# An antibody Fv against an alphaproteobacterial thioesterase domain-containing protein

Target sequence: MNSFNKSDIMALLKSVFAPWVQDLKLQVTEINNKDVQFYLPENDNLVRSGGDGPPVICGQAIASAADTCCVLALTAINKKFRNCTTVDMTNHFMRPLSNTGIEINVEILSNGRKMAVLRANFKNKSGKLAATAICSFAYLDT

Starting Fv, with each chain numbered sequentially: VH: EVQLVESGGGLVQPGGSLRLSCAASGFDVDVKGISWVRQAPGKGLEWVASIELLEDKIDYADSVKGRFTISADTSKNTAYLQMNSLRAEDTAVYYCARAEPVSGIASLWGQGTLVTVSS VL: DIQMTQSPSSLSASVGDRVTITCRASQDISDYLAWYQQKPGKAPKLLIYSADSLESGVPSRFSGSGSGTDFTLTISSLQPEDFATYYCQQLYSNGFTFGQGTKVEIK

All structures and outcomes described here come from a structural model, so they are likely but unverified predictions.

## The strand at T29 and the loop at K128

The first variant carries heavy-chain V31T, in CDR-H1, where the valine rests against target T29 on a strand. The binder's predicted grip stays about as it was, and the starting design remains the reference. Threonine keeps the packing and adds a hydrogen bond to the T29 backbone. It shares valine's size and branching, which probably explains the fit, while the new bond may only repay the cost of taking a hydroxyl out of water.

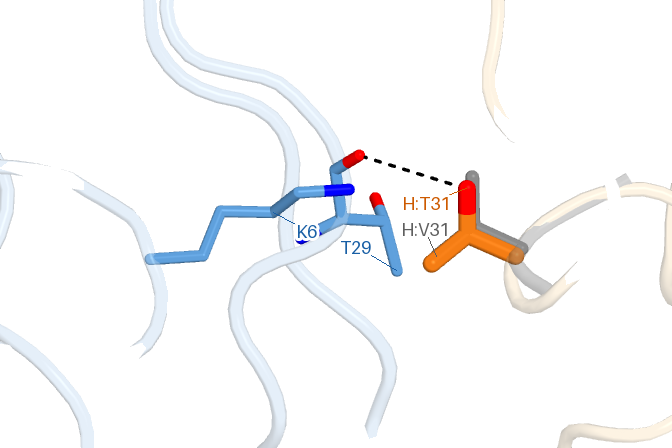
Heavy-chain V31T near target K6 and T29, with the old side chain in gray, the new one in orange and target residues in blue. Dashes in these pictures mark polar contacts in a single prediction; the discussion ignores those that don't recur across predictions.

The next variant combines heavy-chain V31E, at the same T29 contact, with light-chain D31Q in CDR-L1. That aspartate hydrogen-bonds to target S126 and forms a salt bridge with K128. Together the replacements greatly destabilize the modelled complex, and no reliable pose emerges. One puts a long, charged side chain at a packing site and the other removes a charge that pairs with lysine, so either could be responsible.

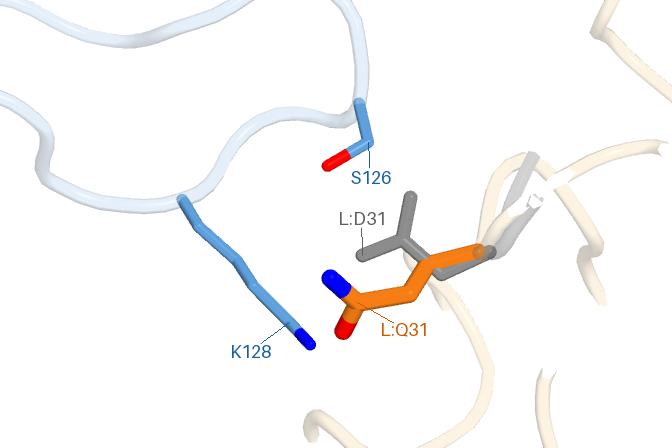
Light-chain D31Q, overlaid on the reference pose, with target S126 and K128.

Heavy-chain V31Q changes only the valine that lies against T29. The binder is now predicted to bind much less readily, and the model cannot place it with confidence. Since glutamine is neutral, a charge is not needed to upset this position. Extra length and the loss of compact branching are likelier causes.

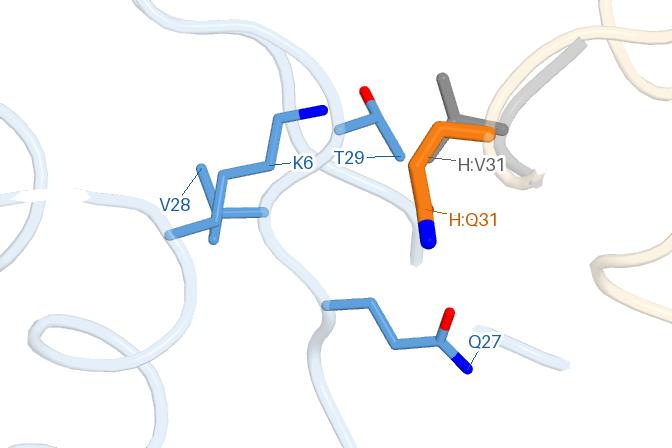
Heavy-chain V31Q with target K6, Q27, V28 and T29.

## Around target Y39 and its neighbors

Heavy-chain V102H replaces a CDR-H3 valine nestled against the target loop residues T100, G101 and K125. Predicted binding drops sharply, leaving no dependable pose. A small nonpolar side chain can sit close to a glycine and the hydrocarbon stem of a lysine, whereas a larger, polar imidazole probably cannot.

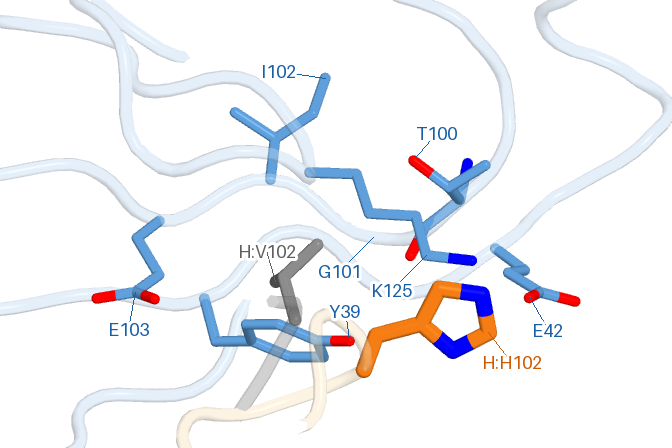
Heavy-chain V102H among target Y39, T100, G101, E103 and K125.

Heavy-chain E55Y alters a CDR-H2 glutamate that lies against target Y39, P41 and E42. It hydrogen-bonds to Y39 and to the E42 backbone, although it also sits near the negative charge of E42. The modelled interaction suffers badly, and the binding geometry becomes uncertain. Tyrosine removes the charge conflict, but its rigid ring may be too bulky for this spot.

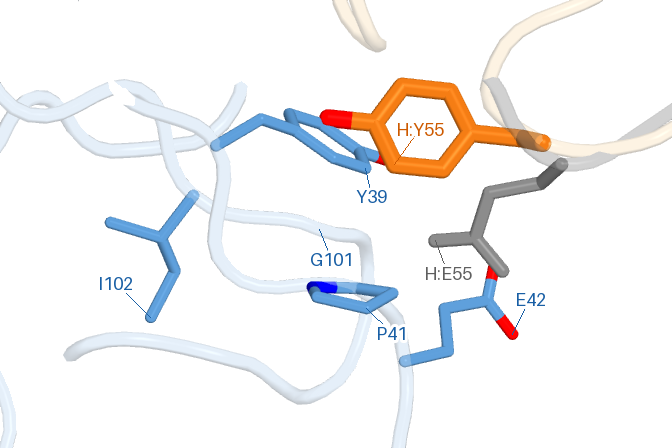
Heavy-chain E55Y, superimposed on the reference pose, beside target Y39, P41 and E42.

Another variant pairs heavy-chain V31E with heavy-chain K32Y. The valine contacts T29, while the lysine has no consistent partner on the target. Computed affinity turns out far lower, with no trustworthy pose. This fits a dislike of long side chains at heavy-chain position 31, but the tyrosine may also contribute.

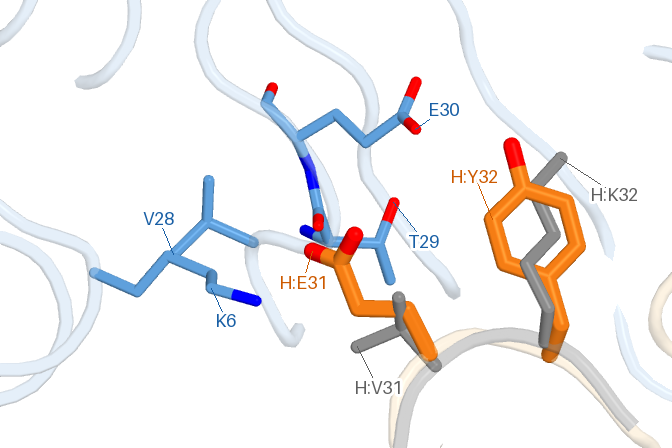
Heavy-chain V31E and K32Y, overlaid on the reference pose, with target K6, V28, T29 and E30.

Heavy-chain P101W replaces the CDR-H3 proline that leans on target E103, a strand residue. The predicted grip is greatly loosened, and the model settles on no convincing arrangement. Tryptophan needs much more room and lacks proline's restraint on the backbone, so crowding and a change of loop shape are both plausible.

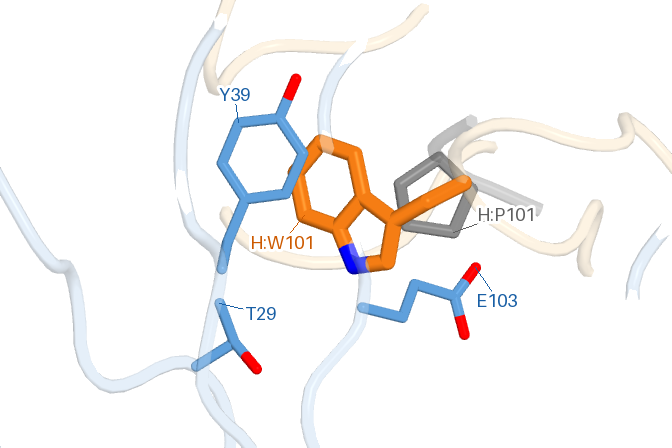
Heavy-chain P101W with target T29, Y39 and E103.

Heavy-chain V29I comes together with heavy-chain E55L. The valine makes no lasting target contact, and the glutamate is the one bonded to Y39 and the E42 backbone. The modelled complex is about as stable as before, so the reference stays.

Isoleucine also stays clear of the target, and leucine keeps only the packing on Y39. The glutamate's hydrogen bonds disappear, as does a salt bridge from heavy-chain K57 to target E42. So do two like-charge encounters, heavy-chain E55 with target E42 and heavy-chain E100 with target E103. Losses and relief may roughly cancel. The hydrogen bonds appear dispensable here, which points to bulk as the trouble with tyrosine.

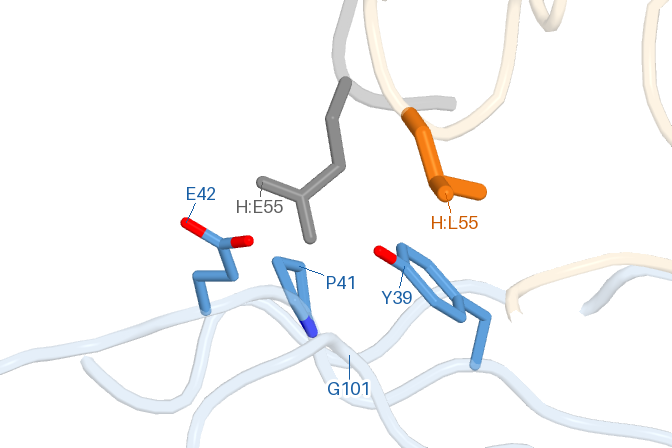
Heavy-chain E55L with target Y39, P41, E42 and G101.

## The light-chain loops and their heavy-chain counterparts

Light-chain D31P replaces the aspartate that engages target S126 and K128. The binder is expected to bind far less readily, and no credible pose remains. Proline can supply neither side-chain interaction and may also distort CDR-L1, so the result cannot be assigned to charge alone.

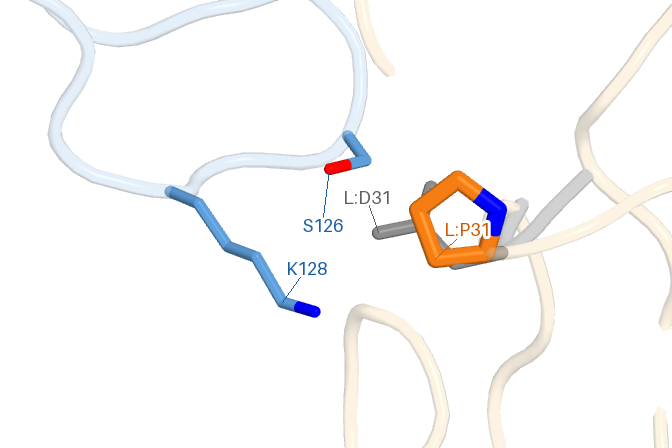
Light-chain D31P, placed on the reference pose, next to target S126 and K128.

Light-chain G95V adds a side chain at a CDR-L3 position with no regular target contact. Predicted binding stays roughly level, and the replacement is not kept. The valine does not engage the target either, which may be why it is tolerated. Elsewhere, heavy-chain V102 gains a backbone hydrogen bond to target K125, without a clear benefit.

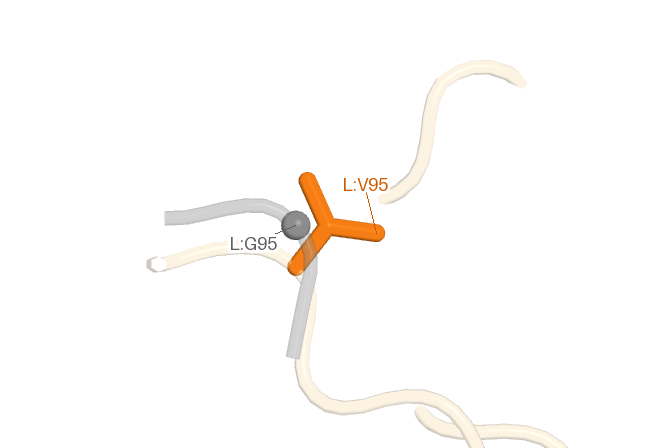
Light-chain G95V, with no target residue close enough to be drawn.

Heavy-chain L54W is combined with light-chain S50Q. The leucine, in CDR-H2, sits against target Y39. The serine, in CDR-L2, hydrogen-bonds to the S126 backbone and touches both S126 and K128. The predicted interaction suffers severely, and the binder's placement is unresolved. Both replacements enlarge a side chain already in contact, so crowding is plausible at either site.

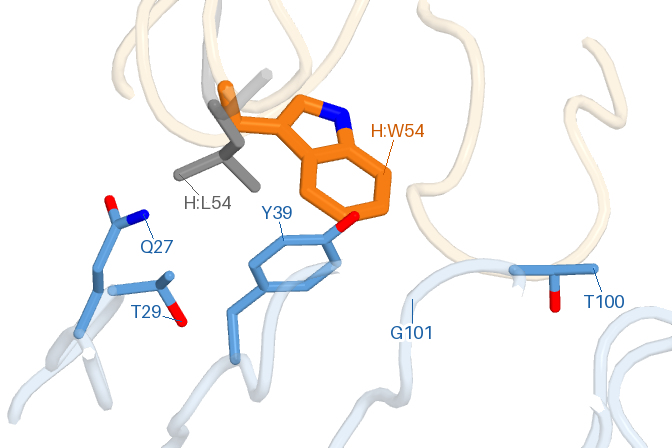
Heavy-chain L54W, overlaid on the reference pose, with target Q27, T29, Y39, T100 and G101.

Heavy-chain V31D, at the T29 contact, accompanies light-chain D52W, which replaces a CDR-L2 aspartate salt-bridged to target K128. Predicted affinity turns out much lower, again without a reliable pose. Aspartate is short but lacks valine's shape and nonpolar surface, while tryptophan trades a charge pair for bulk. Their separate effects are unknown.

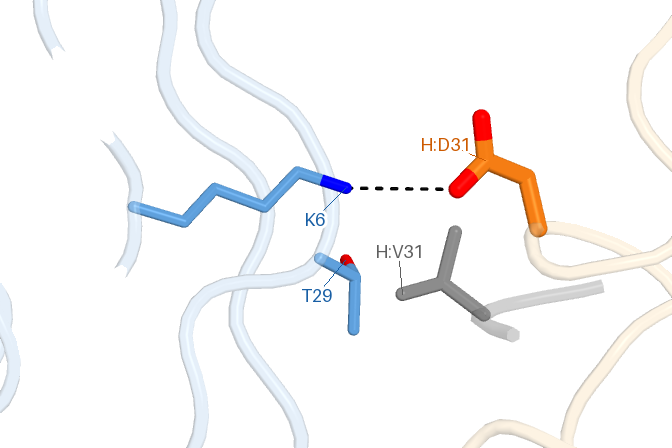
Heavy-chain V31D near target K6 and T29.

## Target E103 and the K125 to K128 loop

Heavy-chain E100S changes a CDR-H3 glutamate whose negative charge lies close to that of target E103. The predicted grip is tightened, and this variant becomes the reference.

Serine hydrogen-bonds to E103, so the likely reason is that a repulsion has become an attraction. The surroundings adjust too: heavy-chain K32 forms a salt bridge with target E30, and heavy-chain V102 leaves target T100, packs against E103 and makes a backbone hydrogen bond to K125. That last bond also appears with light-chain G95V, so it is unlikely to explain the gain alone.

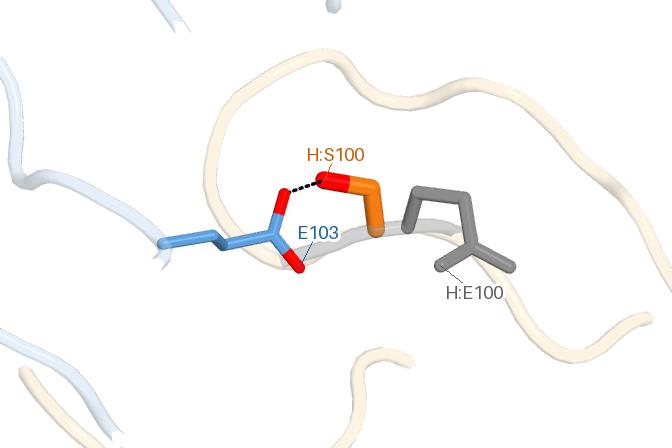
Heavy-chain E100S beside target E103.

On this new reference, light-chain Y32H is introduced with light-chain G95T. The tyrosine, in CDR-L1, lies against target K125 and S126, while the glycine has no steady partner. The pair stabilizes the modelled complex, and both replacements are carried forward.

Histidine keeps the same packing partners, threonine stays off the target, and light-chain S50 gains a backbone hydrogen bond to K128. A smaller ring might let the light chain settle more snugly, or threonine might steady CDR-L3. The contacts do not show which replacement matters.

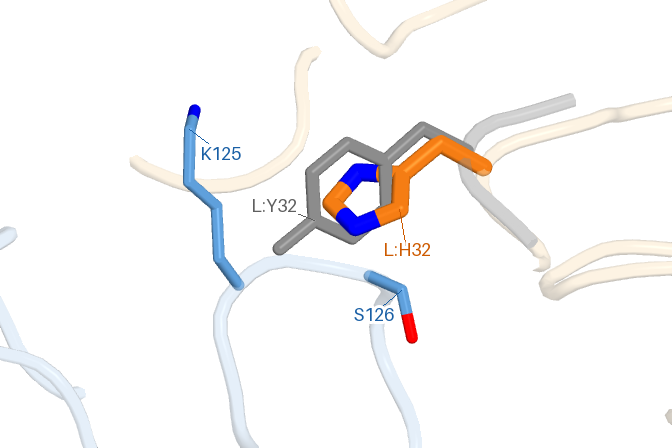
Light-chain Y32H against target K125 and S126.

Heavy-chain V31T returns, now with light-chain S53D. The valine still rests on T29, and the CDR-L2 serine only grazes target K128. The binder is predicted to bind much as before, so neither replacement is kept.

Threonine again adds its hydrogen bond to the T29 backbone. The new aspartate packs against K128 and forms a salt bridge with it, but light-chain D31 loses its own bridge and merely touches that lysine. K128 seems to exchange one partner for another, with little net gain.

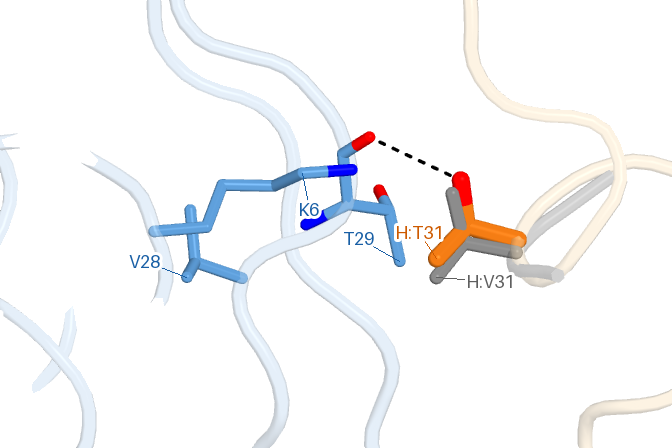
Heavy-chain V31T with target K6, V28 and T29.

## The whole interface

The best design carries heavy-chain E100S and light-chain Y32H and G95T. It is predicted to bind far better than the starting design, although confidence in its modelled interface is only moderate.

Final sequence: VH: EVQLVESGGGLVQPGGSLRLSCAASGFDVDVKGISWVRQAPGKGLEWVASIELLEDKIDYADSVKGRFTISADTSKNTAYLQMNSLRAEDTAVYYCARASPVSGIASLWGQGTLVTVSS VL: DIQMTQSPSSLSASVGDRVTITCRASQDISDHLAWYQQKPGKAPKLLIYSADSLESGVPSRFSGSGSGTDFTLTISSLQPEDFATYYCQQLYSNTFTFGQGTKVEIK

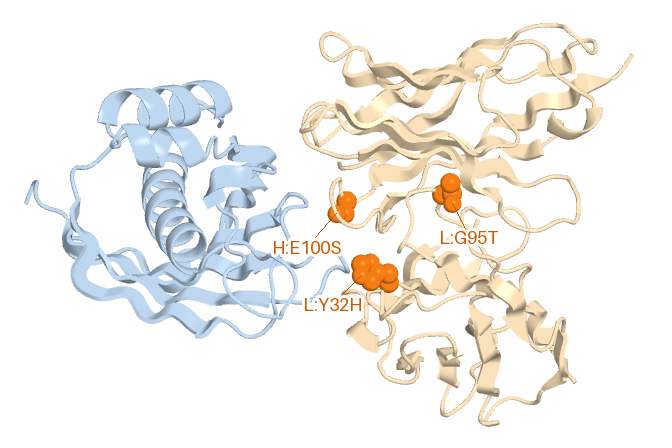
The final complex, with the target in pale blue, the binder in pale orange and side chains that differ from the start as orange spheres.

The predictions favor compact side chains along the target's strands and the loop at G101. These are valine or threonine at heavy-chain 31 against T29, proline at heavy-chain 101 against E103, and valine at heavy-chain 102 among Y39, G101, E103 and K125. Y39 also meets heavy-chain L54 and accepts a medium-sized neighbor at heavy-chain 55, either glutamate or leucine. The clearest single gain comes from facing E103 with a small, neutral hydrogen-bond donor at heavy-chain 100.

Around these contacts, the favored design pairs opposite charges. Heavy-chain D28 and D30 meet target K6, heavy-chain K32 meets E30, heavy-chain K57 meets E42, and light-chain D31 and D52 meet K128. The K125 to K128 loop also takes a small serine at light-chain 50 and a ring at light-chain 32, with histidine preferred when accompanied by light-chain T95.

The predictions argue against an acid facing E103, a long side chain facing T29, large rings at heavy-chain 55, 101 or 102, and proline at light-chain 31. Variants that remove an aspartate from K128 fare poorly, though other changes cloud the cause, and offering that lysine a further acid shows no clear advantage.